Target, a bacterial bAvd-like domain-containing protein: MTLANKPKLYLAMYKFIKYLYTLVHNFPKEYKYSLGENILQSGWETLDDIVFANNLPNTKKKPYIKRACGNFERLILKLHMAFKLKLFSPKQMEFIILHEVEIEKMLKGWYKWANQKY

Starting nanobody (VHH): QVQLVESGGGLVQAGGSLRLSCAASGYTLSTYNNGWYRQAPGKERELVAGIFIRWDKTYYADSVKGRFTISRDNAKNTVYLQMNSLKPEDTAVYYCAAYRGSVDSTDYWGQGTQVTVSS

The site lay on the target's helices, with both chains numbered sequentially as shown. The nanobody's CDR2 covered a largely hydrophobic patch that included target Leu79, Phe83, Met93, Ile97 and Val101, bordered by Glu94 and Glu100. CDR3 reached target Cys69, Lys108 and Tyr111. All structures and outcomes here are model predictions, and none has been checked by experiment.

## Round 1: S102G

Ser102 in CDR3 only grazed target Lys108. Replacing it with glycine left performance in silico unchanged, and the starting design remained the reference. Gly102 brushed target Glu73 and Lys108, so the serine side chain had probably contributed little.

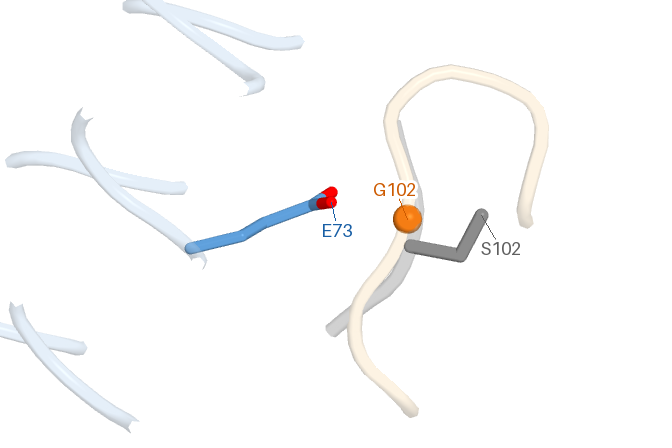
S102G near target Glu73, with the old side chain in gray, the new one in orange and target residues in blue. These views use one predicted model apiece and draw its polar contacts as dashes; a bond that most other predictions lack is treated as absent in the text.

## Round 2: G101S

Gly101 in CDR3 made slight contact with target Glu73 and Glu104. The serine variant outperformed the reference in silico and replaced it. Ser101 hydrogen-bonded to target Glu104, suggesting that a small hydroxyl side chain suited this acidic spot.

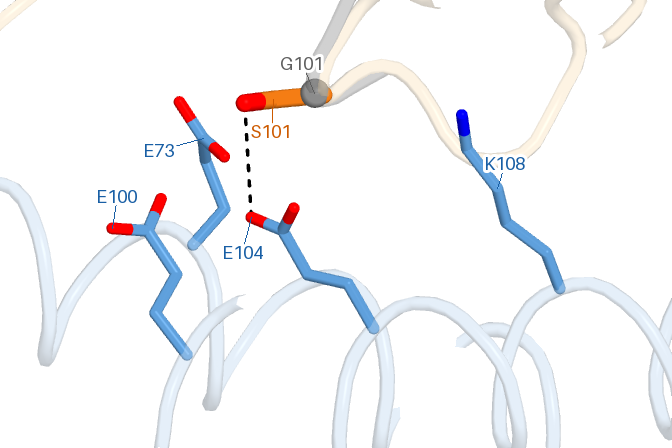
G101S with target Glu73, Glu100, Glu104 and Lys108.

## Round 3: F52Y+Y59F+D107R

In CDR2, Phe52 packed against target Ile97 and Val101, and Tyr59 against Leu98. Asp107 in CDR3 formed a salt bridge with target Lys108. The combination underperformed heavily in silico and was discarded. No reliable binding mode emerged. Placing arginine opposite a lysine, or a hydroxyl against a hydrophobic patch, could have been costly, but the effects were not separable.

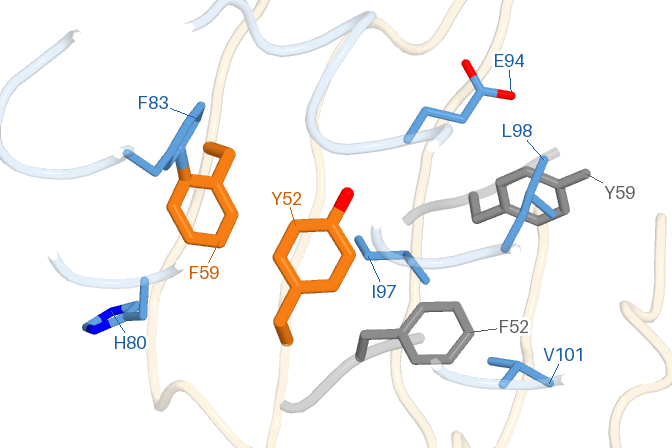
F52Y and Y59F with target Glu94, Ile97, Leu98 and Val101.

## Round 4: D56E

Asp56 in CDR2 had no persistent contact with the target. In silico, the variant was level with the reference, which was retained. The longer glutamate just reached target Lys84, apparently too loosely to matter.

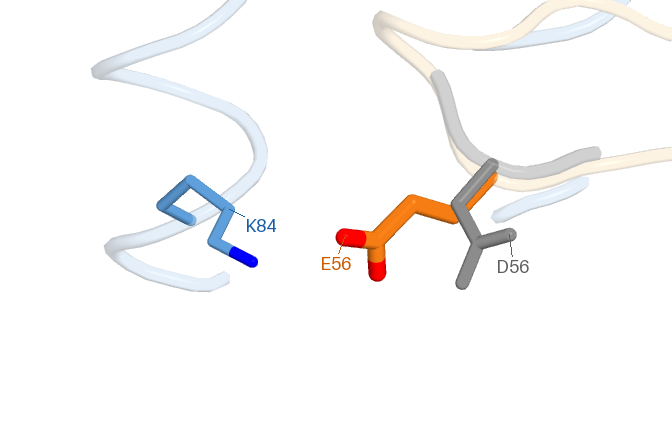
D56E beside target Lys84.

## Round 5: Y99W+V103I+T106E

Within CDR3, Tyr99 skimmed target Val101 and Lys108, Val103 rested on target Lys66, Cys69 and Tyr111, and Thr106 had no steady partner. Together, the substitutions outperformed the reference in silico, and all were carried forward. Trp99 lightly touched target Glu104 and Lys108, Ile103 kept the valine's partners, and Glu106 formed a salt bridge with target Lys112. That charge pair was a plausible contributor, although no substitution could be credited alone.

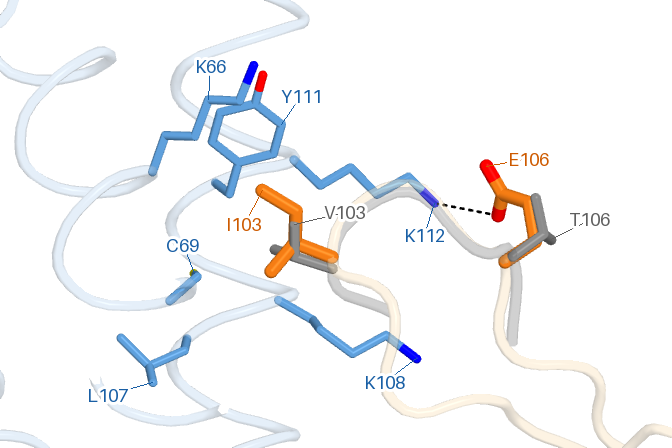
V103I and T106E with target Lys66, Cys69, Tyr111 and Lys112.

## Round 6: S101L+S102T+E106P

In CDR3, Ser101 hydrogen-bonded to target Glu104, Ser102 grazed target Lys108, and Glu106 paired with target Lys112. This variant underperformed in silico by a wide margin and was dropped. Its position on the target was uncertain. Leucine and proline could not supply the former polar bonds, and proline may also have distorted the loop.

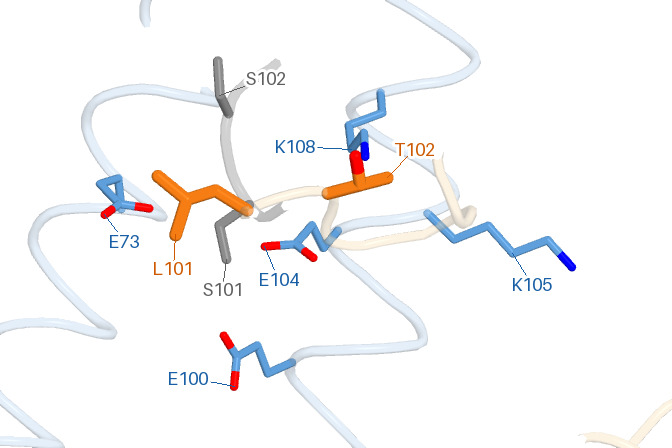
S101L and S102T, laid onto the earlier design's pose, with target Glu73, Glu104 and Lys108.

## Round 7: S101F

This substitution changed only Ser101, the hydrogen-bond partner of target Glu104. The variant underperformed in silico, so serine stayed. Phe101 packed against target Cys69, Glu73, Glu104 and Lys108 but could not make the hydrogen bond. A bulky nonpolar ring among mostly charged neighbors was probably a poor exchange, despite the broader contact.

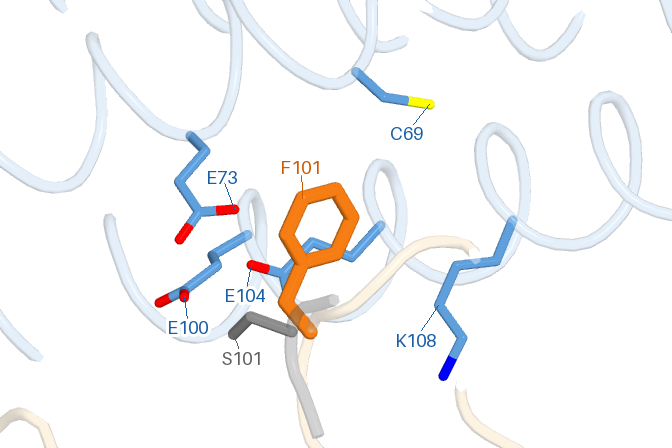
S101F among target Cys69, Glu73, Glu104 and Lys108.

## Round 8: R100K+S102A+D107P

These CDR3 positions all faced target Lys108: Arg100 through a backbone hydrogen bond, Ser102 through a glancing contact and Asp107 through a salt bridge. Severe underperformance in silico left the reference in place. The complex could not be modelled with confidence. Proline removed the negative charge and restricted the backbone, a possible but unisolated cause.

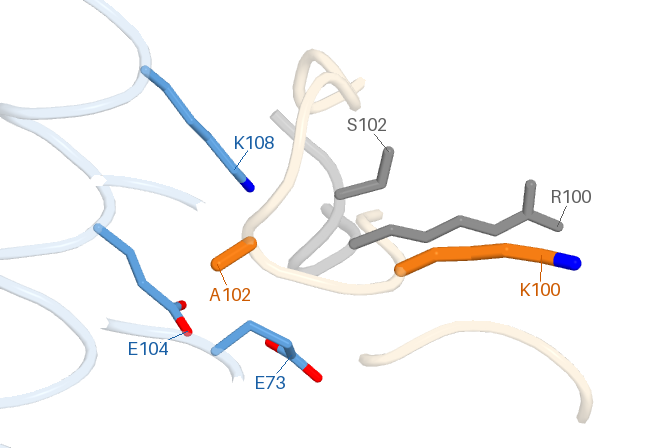
S102A and R100K with target Glu73, Glu104 and Lys108.

## Round 9: S102G

Glycine was tried again at Ser102, which still only skimmed target Lys108. The variant matched the current reference in silico and was not adopted. Gly102 made faint contact with target Glu104 and Lys108, again implying a dispensable side chain.

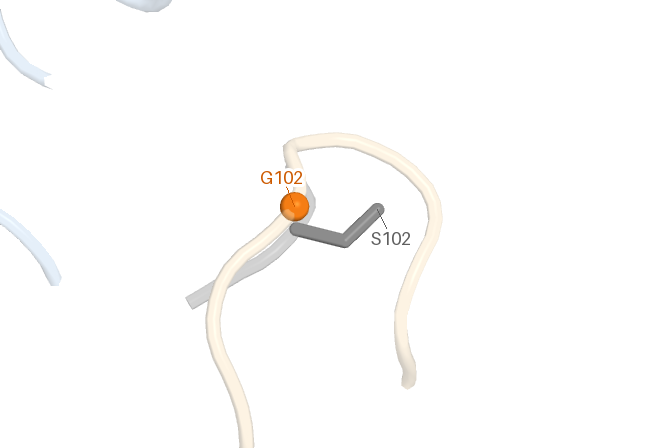
S102G, with no target residue close enough to be drawn.

## Round 10: Y59R+R100Y+D107Y

Tyr59 in CDR2 lay against target Glu94 and Leu98, while the Arg100 backbone and Asp107 side chain in CDR3 held target Lys108. In silico, the combination greatly underperformed the reference and was set aside. No dependable pose was obtained. Loss of either the aromatic packing at 59 or the salt bridge at 107 could have contributed.

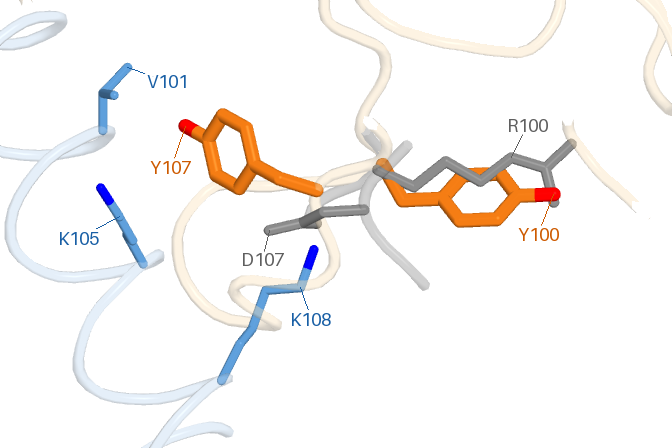
R100Y and D107Y, laid onto the earlier design's pose, with target Val101, Lys105 and Lys108.

## Round 11: D104N

Asp104 in CDR3 had marginal contact with target Tyr111. Exchanging the acid for an amide made no appreciable difference in silico, and the reference stood. Asn104 touched the same tyrosine just as lightly, so the charge appeared unimportant.

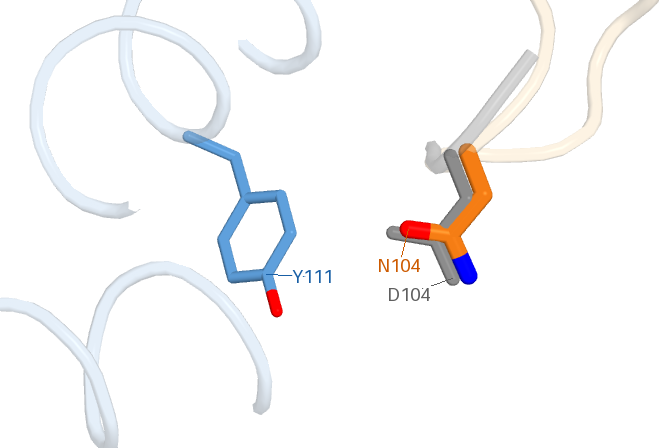
D104N beside target Tyr111.

## Round 12: K57Y

Lys57 in CDR2 leaned on target Phe83 and Met93. With tyrosine there, the design outperformed the reference in silico and became the new one. Tyr57 packed against target Met93, Glu94 and Ile97 and hydrogen-bonded to Glu94. It probably suited the edge of the patch, where its ring could cover nonpolar surface while its hydroxyl reached an acid.

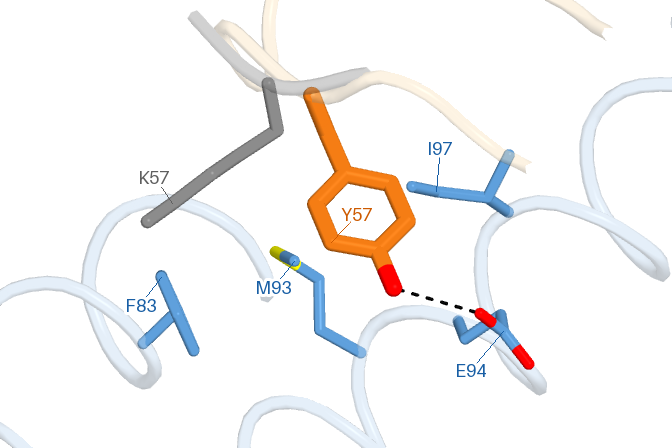
K57Y with target Phe83, Met93, Glu94 and Ile97.

## Round 13: W99L

Trp99 in CDR3 only brushed target Val101 and Lys108. The leucine variant underperformed in silico and was not kept. Leu99 had no stable target contact, and the hydrogen bond from binder Ser105 to target Lys108 disappeared. The large ring may therefore have supported the loop's shape.

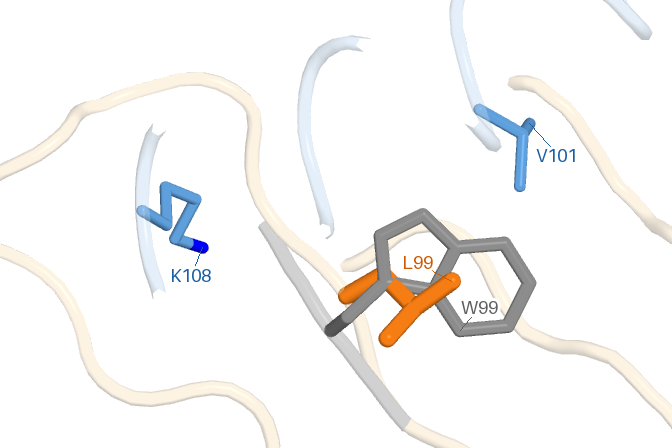
W99L with target Val101 and Lys108.

## Round 14: Y59K

Tyr59 in CDR2 packed against target Glu94 and Leu98. Lysine in its place underperformed sharply in silico, and tyrosine was retained. Lys59 scarcely touched target Leu98 and made no salt bridge with Glu94. Binder Arg54 also lost its salt bridge to target Glu100. Binder Lys65 no longer sat near the like-charged target Lys91, but this evidently did not compensate. The ring seemed to help seat CDR2 as a whole.

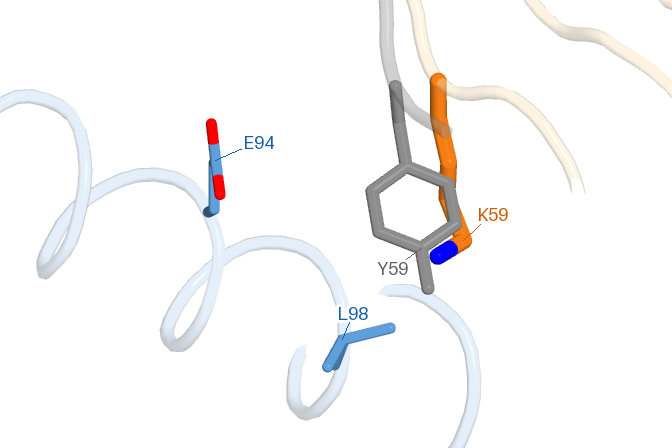
Y59K with target Glu94 and Leu98.

## Round 15: R100N

Arg100 in CDR3 bonded to target Lys108 through its backbone. Asparagine performed comparably in silico, leaving the reference unchanged. Asn100 preserved the hydrogen bond, as might be expected of a main-chain interaction.

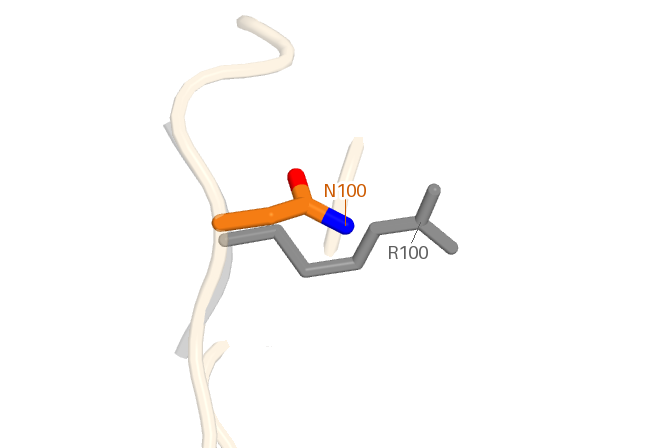
R100N, with no target residue near enough to be drawn.

## Round 16: I103M

Ile103 in CDR3 sat on target Lys66, Cys69 and Tyr111. The methionine variant neither outperformed nor underperformed in silico, and isoleucine stayed. Met103 kept target Cys69 but otherwise shifted to Glu73, Glu104 and Leu107, apparently trading one packing arrangement for an equivalent one.

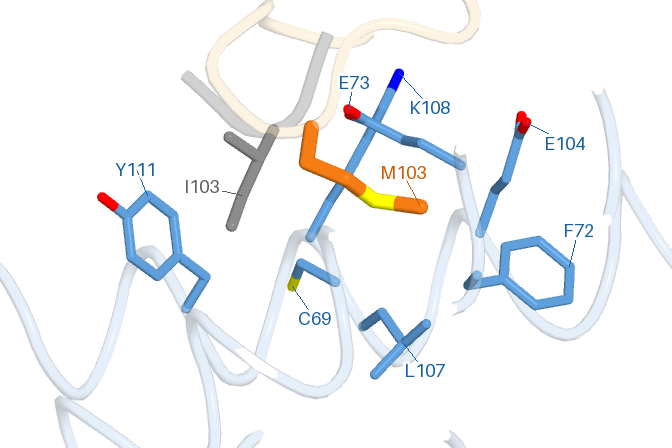
I103M with target Cys69, Glu73, Glu104, Leu107 and Tyr111.

## Round 17: D107E

Asp107 in CDR3 formed a salt bridge with target Lys108. Lengthened to glutamate, it underperformed in silico, and the substitution was rejected. Glu107 paired with target Lys105 instead. Because the charge was conserved, side-chain reach and the choice of lysine probably mattered.

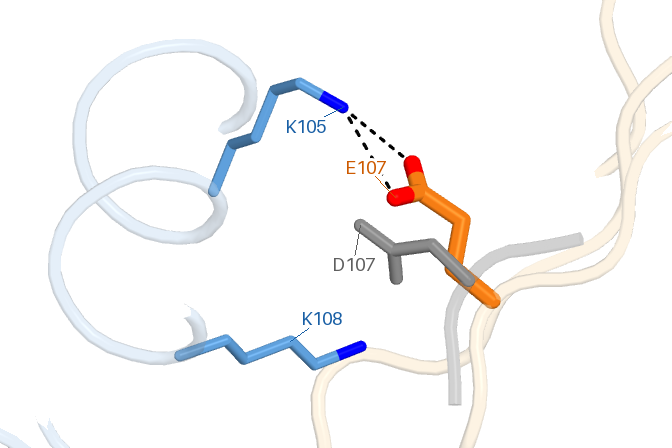
D107E with target Lys105 and Lys108.

## Round 18: S102T

Ser102 in CDR3 remained in light contact with target Lys108. Threonine was on a par with it in silico and was not carried forward. Thr102 grazed the same lysine, suggesting that the added methyl group was unlikely to have caused the decline in round 6 by itself.

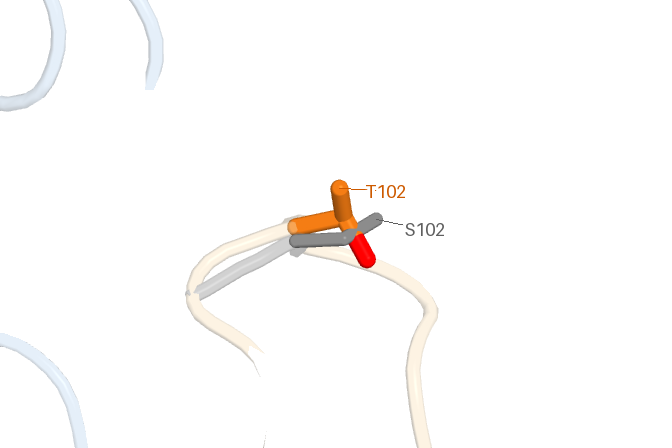
S102T, with no target residue within drawing distance.

## Round 19: W55Y

Trp55 in CDR2 nestled against target Leu79, His80, Phe83, Met93, Ile96 and Ile97 and hydrogen-bonded to Glu100. The tyrosine variant underperformed drastically in silico, so the reference was kept. Tyr55 still bonded to target Glu100 but no longer packed against Leu79 or Ile96. Binder Tyr57 lost its packing and hydrogen bond with target Glu94, and binder Asp62 came close to that like-charged residue. The smaller ring probably underfilled the pocket and let neighboring contacts slip.

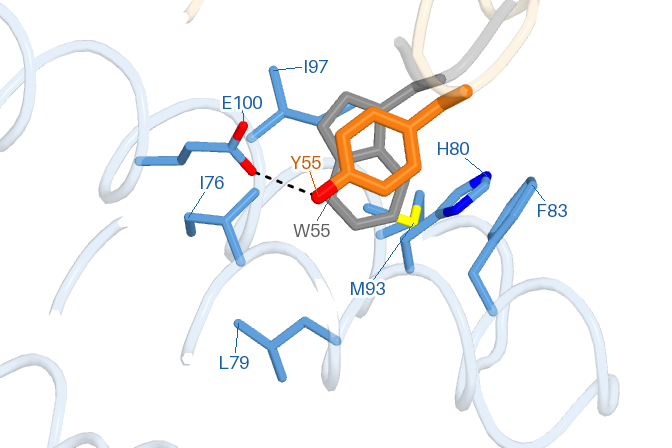
W55Y with target Leu79, His80, Phe83, Met93, Ile97 and Glu100.

## Final design

The best design was the reference from round 12, carrying K57Y+Y99W+G101S+V103I+T106E. It far outperformed the starting nanobody in silico, and its interface was predicted with confidence.

Final sequence: QVQLVESGGGLVQAGGSLRLSCAASGYTLSTYNNGWYRQAPGKERELVAGIFIRWDYTYYADSVKGRFTISRDNAKNTVYLQMNSLKPEDTAVYYCAAWRSSIDSEDYWGQGTQVTVSS

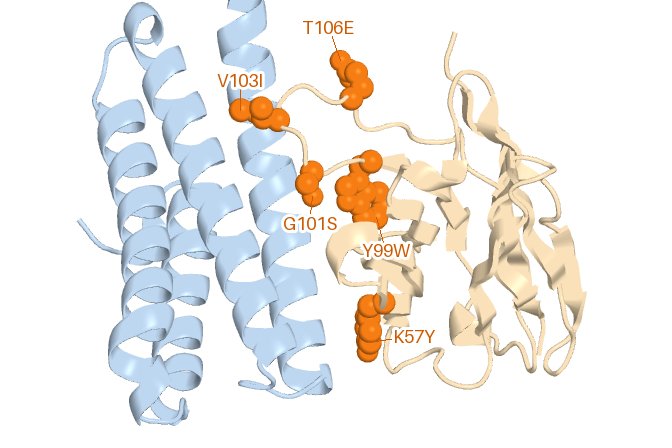
The final complex, with the target in pale blue, the binder in pale orange and side chains that differ from the start as orange spheres.

## What the predictions favor

In CDR2, the predictions favored aromatic side chains over the target's hydrophobic patch. Binder Trp55 filled the pocket around target Leu79, Phe83 and Ile96, Tyr57 combined packing with a hydrogen bond to target Glu94, and Tyr59 covered target Leu98. Binder Phe52, on target Ile97 and Val101, and Arg54, paired with target Glu100, also belonged to this interface, although neither was varied alone.

In CDR3, they favored precisely placed polar groups: a small hydroxyl at 101 for target Glu104, and the short aspartate at 107, alongside Ser105, for target Lys108. Binder Glu106 added a salt bridge to target Lys112, though its benefit was not isolated. Tryptophan was preferred to leucine at 99, and either isoleucine or methionine served at 103. Binder positions 56, 100, 102 and 104 tolerated the single substitutions tried.

The changes to avoid, according to the predictions, were a smaller ring at 55, lysine in place of tyrosine at 57 or 59, a bulky nonpolar group at 101 and a longer acid at 107. Every combination that removed the acid at 106 or 107 also lost a reliable pose, although other substitutions were present in each.